Interviewer: What is the target?

Designer: A bacterial protein of the DUF2884 family, possibly just one domain of it.

Interviewer: The target sequence is MFLREDYIQLRITSGVMRKMLLAAALSVTAMTAHADYQCSVTPRDDVIVSPQTVQVKGENGNLVITPDGNVMYNGKQYSLNAAQREQAKDYQAELRSTLPWIDEGAKSRVEKARIALDKIIVQEMGESSKMRSRLTKLDAQLKEQMNRIIETRSDGLTFHYKAIDQVRAEGQQLVNVNATQTGNGRNFTGQH

The starting binder, a 64-residue minibinder, is MRKKIIKVFREAISEDDALFAVFLAIWAVRFLKEVRKDEDDDDEEEEEEFFKEVKAFFSRNISN

Backbone model:
Amino acid sequence: MFLREDYIQLRITSGVMRKMLLAAALSVTAMTAHADYQCSVTPRDDVIVSPQTVQVKGENGNLVITPDGNVMYNGKQYSLNAAQREQAKDYQAELRSTLPWIDEGAKSRVEKARIALDKIIVQEMGESSKMRSRLTKLDAQLKEQMNRIIETRSDGLTFHYKAIDQVRAEGQQLVNVNATQTGNGRNFTGQH
Amino acid sequence: MRKKIIKVFREAISEDDALFAVFLAIWAVRFLKEVRKDEDDDDEEEEEEFFKEVKAFFSRNISN
């Protein structure tokens, strides 16, 4: 039997959120810790960060945590002991710091890759190559897709878990089409 | 040229950054397609191997 208090406790003691958020981007279940799917511990939730609260919304309910460690679950405030209150503070603080770190880190890595690719284009094809403008266009498209996952608001950020599935599906379709067009001689049957 | 581009994408795709890896894989496929349109490159074997890696990556992460 899964109790509301057990769910709240599971969430606030779940451990390293940065790795869980990153793992959720690619895997429905495969990259999560070995064999722990029974309690829905995999983060399949939207995370909404604002100055006043961190909200975790998903199929298991709506969890709202304040910086002071106050917890509401589905609109009802819960009494926490001192240890649980500290865990709640740590959990919301981790979510609050992790989303900007992921977003900034991902965009920084993309920019580093863009610079390296542009340097290759200049070295191999010259400064006047139209491939440079094509790279710029693809970079803008990629950053637009990244913003669908982690949305920046004027007062905070929203991590859209469901948008990951859409981006992943678009990526699979793109790979299947381009794999048949690469001239490798044998189209892979993994396409649908 | 394609081998150098593929090396950049392999280095950028990290085992520890699953969200970022999805975006980079999409970007890599789109960009290598653009390169192939404008360049007659001898690294077709390397590109084929890279696309197999990308396809396996997506198949692993899509299958339940």

Where do they meet?

Designer: On a mostly helical target surface, where nonpolar residues such as Leu117, Leu138 and Leu142 lie among charged ones such as Arg109 and Arg134. The binder's three helices all touch it. Every structure and binding effect here is computed, not measured.

Interviewer: Glu34, in the binder's second helix, rests against target Leu138. E34F: keep or toss?

Designer: Toss; predicted binding worsens. No reliable pose emerges, so the cause is unclear, though a bulky ring may not suit this spot.

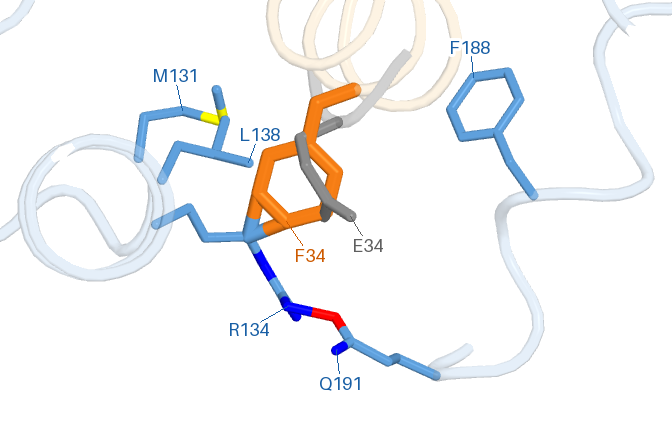
E34F near target Met131, Arg134 and Leu138, with the old side chain gray, the new one orange and target residues blue. Dashes in these pictures mark polar contacts in a single prediction; some don't hold up in repeat predictions, and the text doesn't count them.

Interviewer: Ile62, in the binder's third helix, touches target Arg168 and Gln172. Your verdict on I62S: tighter, looser or the same?

Designer: About the same, as modelled. Serine only grazes Gln172, suggesting that the isoleucine contributes little. The starting binder remains the running best.

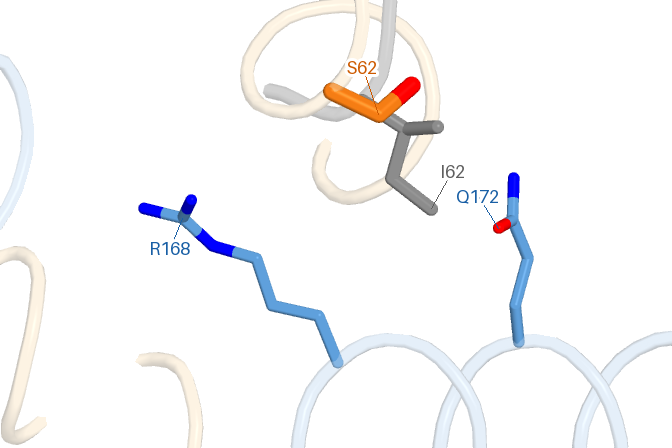
I62S beside target Arg168 and Gln172.

Interviewer: Binder Trp27, in the second helix, contacts target Val110, Ala113, Arg114, Leu117, Leu135, Asp139 and Leu142. Is W27F going to bind worse?

Designer: No, it is predicted to bind far better, and becomes the running best. Phenylalanine keeps all those partners except Asp139. The smaller ring probably fits this largely nonpolar pocket more comfortably. The binder also shifts, bringing its Phe23 against target Ala106.

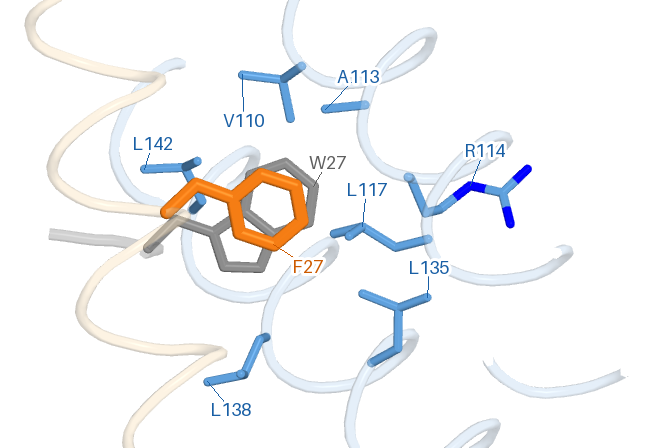
W27F among target Val110, Ala113, Leu117, Leu135 and Leu142.

Interviewer: Next come F20Y, F27Q and R30I together, all in the second helix. Binder Phe20 lies along target Trp101, Ile102, Gly105, Ala106 and Arg109, and Phe27 fills that pocket. Arg30 touches target Leu138, hydrogen-bonds to Gln145 and forms a salt bridge with Glu170. Tighter or looser?

Designer: Far looser in the prediction, with no trustworthy pose. Polar glutamine in a greasy pocket is a plausible cause, but the mutations can't be judged separately.

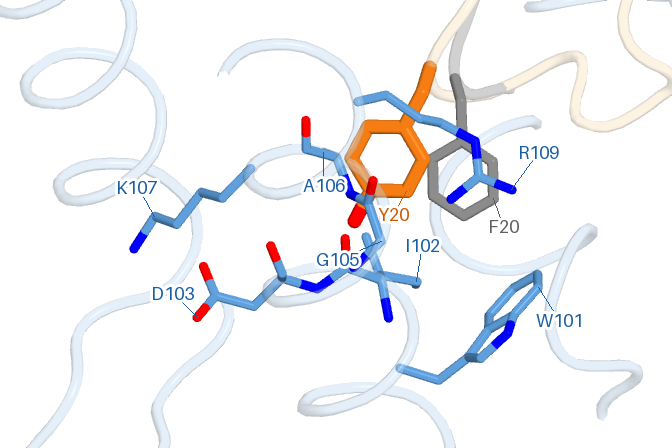
F20Y, overlaid on the earlier pose, near target Trp101, Ile102 and Arg109.

Interviewer: Could R30F alone, replacing that arginine at target Leu138, Gln145 and Glu170, boost affinity?

Designer: No, predicted affinity falls sharply. The ring meets target Leu138 and Leu174, and the binder moves. Nonpolar contact apparently can't compensate for losing arginine's polar bonds.

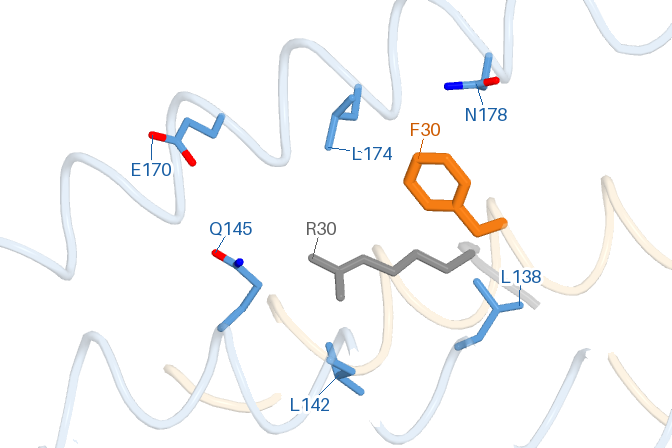
R30F near target Leu138, Gln145, Glu170 and Leu174.

Interviewer: Binder Ile5, in the first helix, touches target Leu117. Asp16, in a loop, pairs with target Arg109, and Phe58, in the third helix, covers target Gly171, Leu174 and Val175. I5L, D16Y and F58N together: keep or toss?

Designer: Toss; computed binding is much worse, and the pose is uncertain. Asparagine may cover that nonpolar patch poorly, but any of the three could be responsible.

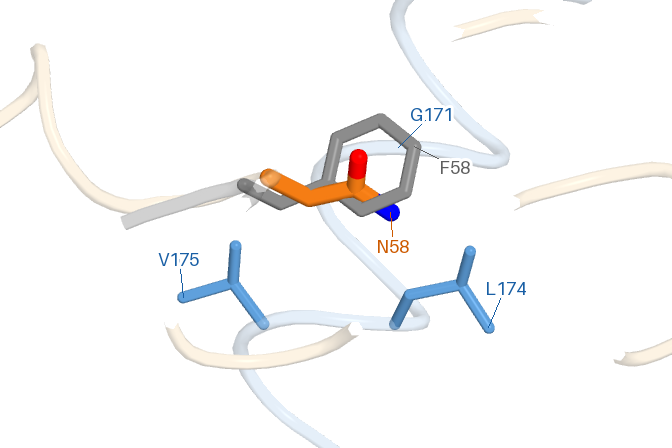
F58N, overlaid on the earlier pose, beside target Gly171, Leu174 and Val175.

Interviewer: Binder Ala18 just brushes target Val28, Arg30 holds Gln145 and Glu170, and Lys55 leans on Val175. What's the verdict on A18V, R30W and K55S combined?

Designer: Looser, by prediction. Val18 finds no stable partner, Ser55 hydrogen-bonds to target Asn176, and Trp30 lies against target Leu138, Gln141 and Leu142 in a shifted pose. Losing arginine's bonds may matter again, though this design doesn't isolate that.

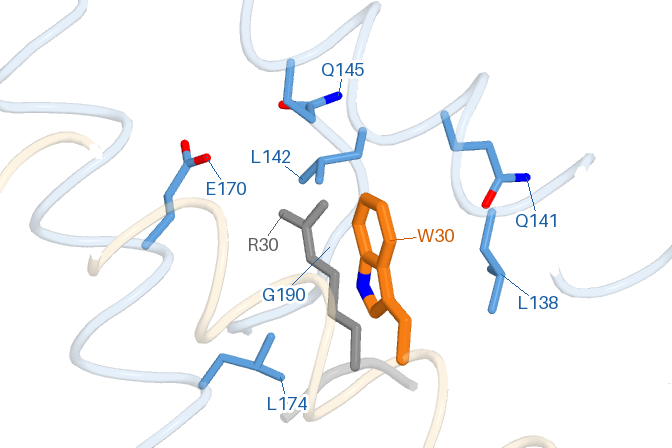
R30W near target Leu138, Gln141, Leu142 and Gln145.

Interviewer: R30Q puts a neutral polar side chain where arginine bonds to target Gln145 and Glu170. Will it bind worse?

Designer: Yes, it is expected to. Glutamine touches target Leu138 and Leu174 but makes neither bond, and the pose changes. Polarity alone seems insufficient without arginine's reach or charge.

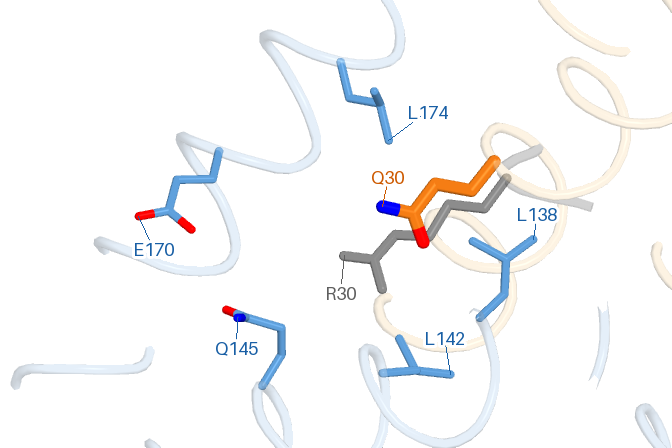
R30Q near target Leu138, Gln145, Glu170 and Leu174.

Interviewer: Binder Leu19, early in the second helix, contacts target Leu22 and Trp101. Tighter or looser after L19S?

Designer: Looser, as computed. Serine retains only Leu22. A small polar side chain probably leaves this hydrophobic area underfilled.

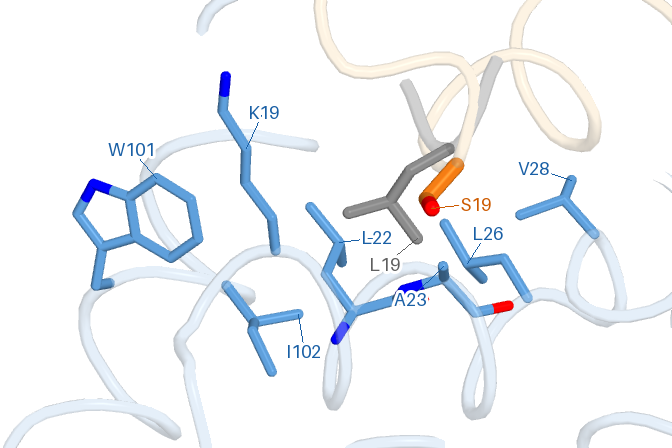
L19S near target Leu22, Trp101 and Ile102.

Interviewer: Back to binder Glu34, against target Leu138. Could E34D strengthen binding?

Designer: No, predicted binding weakens greatly. Aspartate touches target Met131 instead, and as the binder shifts, its Asp16 loses target Arg109. The charge is unchanged, so glutamate's extra length, or its greater ease in a helix, may be what counts.

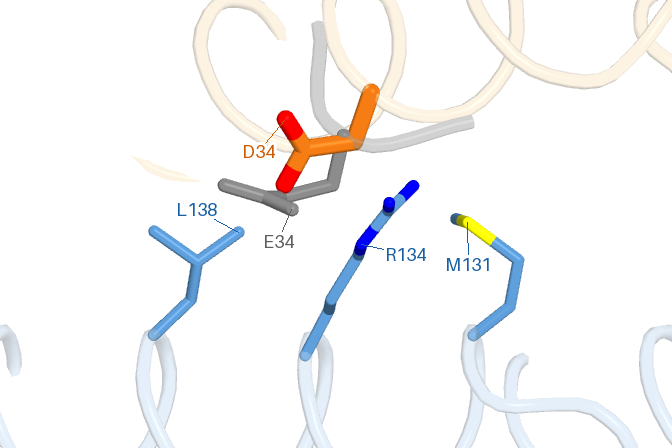
E34D near target Met131, Arg134 and Leu138.

Interviewer: Binder Phe31, also in the second helix, nestles among target Leu117, Ile121, Met131, Leu135 and Leu138. F31L: keep or toss?

Designer: Toss; modelled binding is far worse. Leucine still meets the target's leucines but misses Ile121 and Met131, and the pose moves. This pocket seems to need the ring's full span.

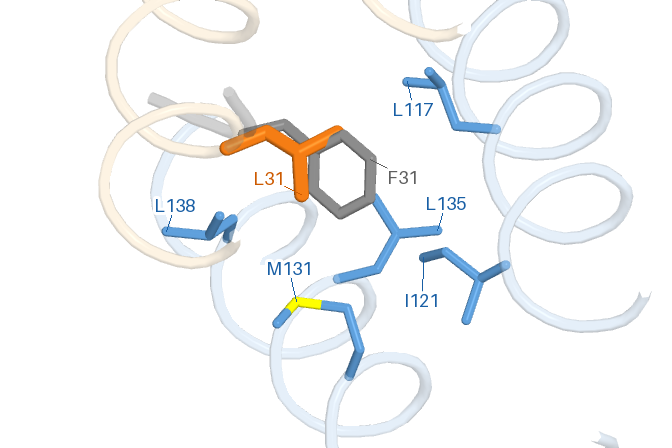
F31L among target Leu117, Ile121, Met131, Leu135 and Leu138.

Interviewer: Binder Leu19 again, touching target Leu22 and Trp101. Your verdict on L19Y?

Designer: Tighter in the prediction, making this the running best, with W27F and L19Y. Tyrosine keeps target Leu22 and exchanges Trp101 for Ala25 and Ile102. Since serine also loses Trp101, the likelier difference is how much nonpolar surface the side chain covers.

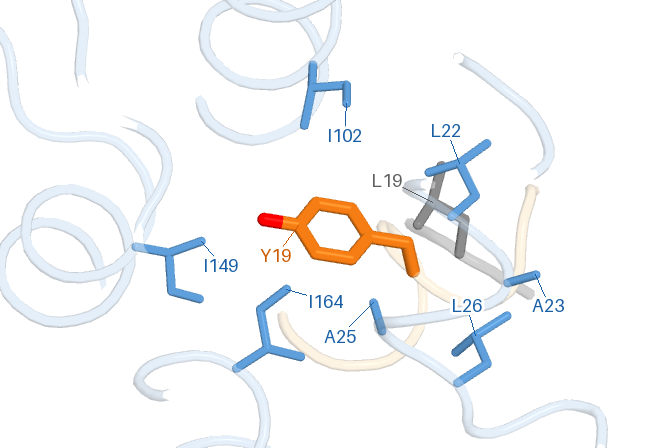
L19Y near target Leu22, Ala25 and Ile102.

Interviewer: Binder Lys55, in the third helix, rests on target Val175. Is K55Q going to bind worse?

Designer: No, about equally, as predicted. Glutamine keeps Val175 and hydrogen-bonds to target Asn176, but an exposed bond may gain little over bonding to water. The running best stays.

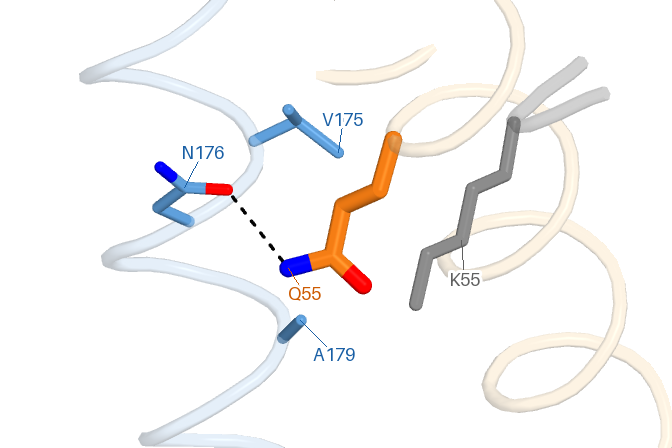
K55Q beside target Val175 and Asn176.

Interviewer: Binder Phe23 contacts target Ala106, Leu142, Met146, Ile149 and Val167, while Val54 and Lys55 touch target Val175. Tighter or looser with F23M, V54A and K55Q?

Designer: Looser, as modelled. Met23 misses Ala106 and Leu142, Ala54 has no lasting contact, and Gln55 again bonds to Asn176. K55Q alone changes little, so the thinner packing at binder position 23, 54 or both is the likely cause.

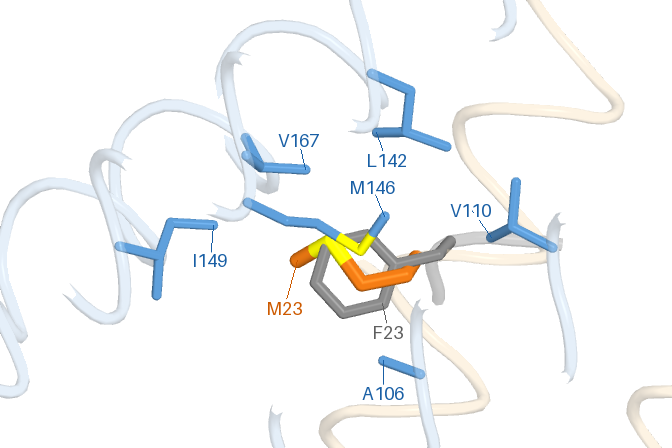
F23M among target Ala106, Leu142, Met146, Ile149 and Val167.

Interviewer: Binder Asp38, late in the second helix, touches target Met131 and forms a salt bridge with Arg134. Could D38E boost affinity?

Designer: No, predicted affinity stays level. Glutamate keeps both interactions, so either length seems to serve. Asp38 stays.

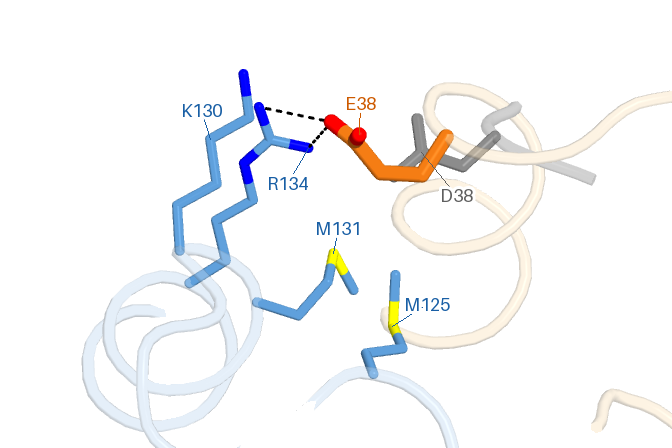
D38E beside target Met131 and Arg134.

Interviewer: In the running best, binder Arg30 touches target Leu138 and Leu174 and bonds to Gln145 and Glu170. R30L: keep or toss?

Designer: Toss; computed binding worsens. Leucine preserves the nonpolar contacts, but the polar bonds go and the binder shifts. As with phenylalanine and glutamine, the missing arginine tip is the likely reason.

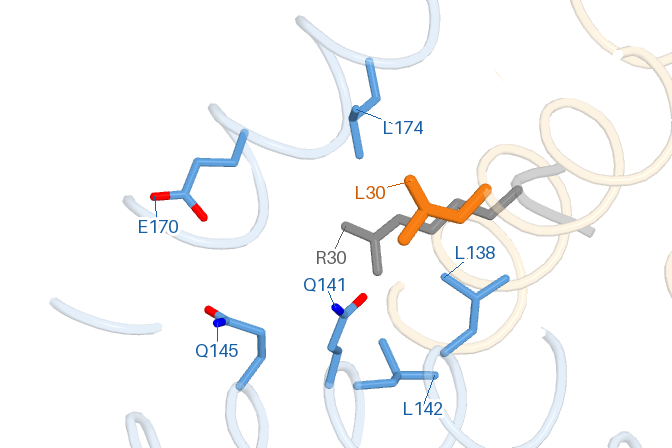
R30L near target Leu138, Gln145, Glu170 and Leu174.

Interviewer: Binder Phe20 lies across target Trp101, Ile102, Gly105, Ala106 and Arg109. What's the verdict on F20W?

Designer: Looser, by prediction. Tryptophan keeps those partners and even hydrogen-bonds to Ile102's backbone. But the pose shifts, with binder Phe23 leaving target Ala106 and binder Ile26 leaving target Leu142. The larger ring may unseat its neighbors.

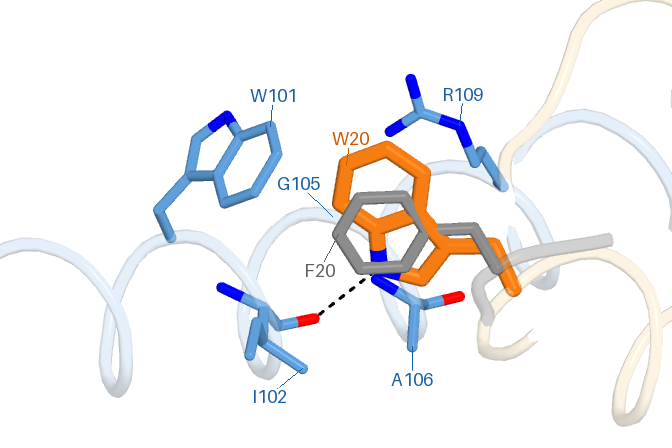
F20W against target Trp101, Ile102, Gly105, Ala106 and Arg109.

Interviewer: Binder Asp16 forms a salt bridge with target Arg109, binder Val22 touches target Leu26, and binder Val35 touches target Met131. Will D16A, V22M and V35I together bind worse?

Designer: No, predicted binding is better, and all three carry forward. Ala16 only skims Arg109, Met22 reaches target Val167 and Arg168, and Ile35 stays on Met131. The larger nonpolar side chains may fill the interface better, but no single mutation can take the credit. Binder Arg30 loses target Glu170 while keeping Gln145, so that salt bridge looks dispensable.

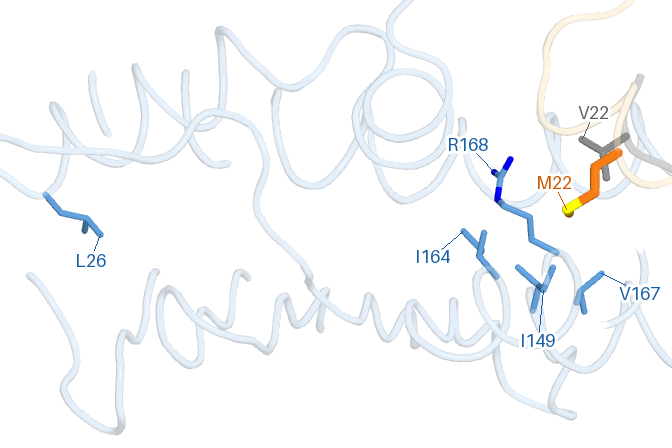
V22M near target Leu26, Val167 and Arg168.

Interviewer: Which design is best overall?

Designer: That one, carrying D16A, L19Y, V22M, W27F and V35I. It has a confidently modelled interface and is predicted to bind far better than the start. Its sequence is MRKKIIKVFREAISEADAYFAMFLAIFAVRFLKEIRKDEDDDDEEEEEEFFKEVKAFFSRNISN

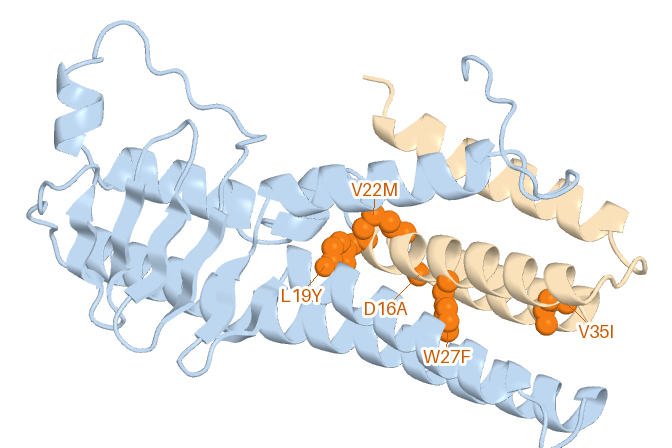
The whole final complex, with the target pale blue, the binder pale orange and side chains that differ from the start as orange spheres.

Interviewer: So what does this target want from a binder?

Designer: The predictions favor a second helix lined with well-fitted aromatic rings. At binder position 27, phenylalanine suits the pocket around target Val110, Leu117 and Leu135 better than tryptophan. Phe31 spans the pocket out to target Ile121 and Met131, Phe20 lies over target Gly105 and Ala106, and Tyr19 reaches target Ile102 and Ile149. Binder Phe23 and Phe58 also look worth keeping, and Met22 and Ile35 belong to the best design, though all four are judged only in combinations.

Among the binder's polar positions, the predictions favor arginine at 30, bonding to target Gln145, and glutamate at 34, against target Leu138. There is more freedom elsewhere: either acid at 38, lysine or glutamine at 55, and isoleucine or serine at 62.

They argue against tryptophan at 20 or 27, smaller side chains at 19 or 31, and replacing Arg30 or Glu34. An extra hydrogen bond doesn't ensure better predicted binding; what seems to matter more is how the whole helix sits.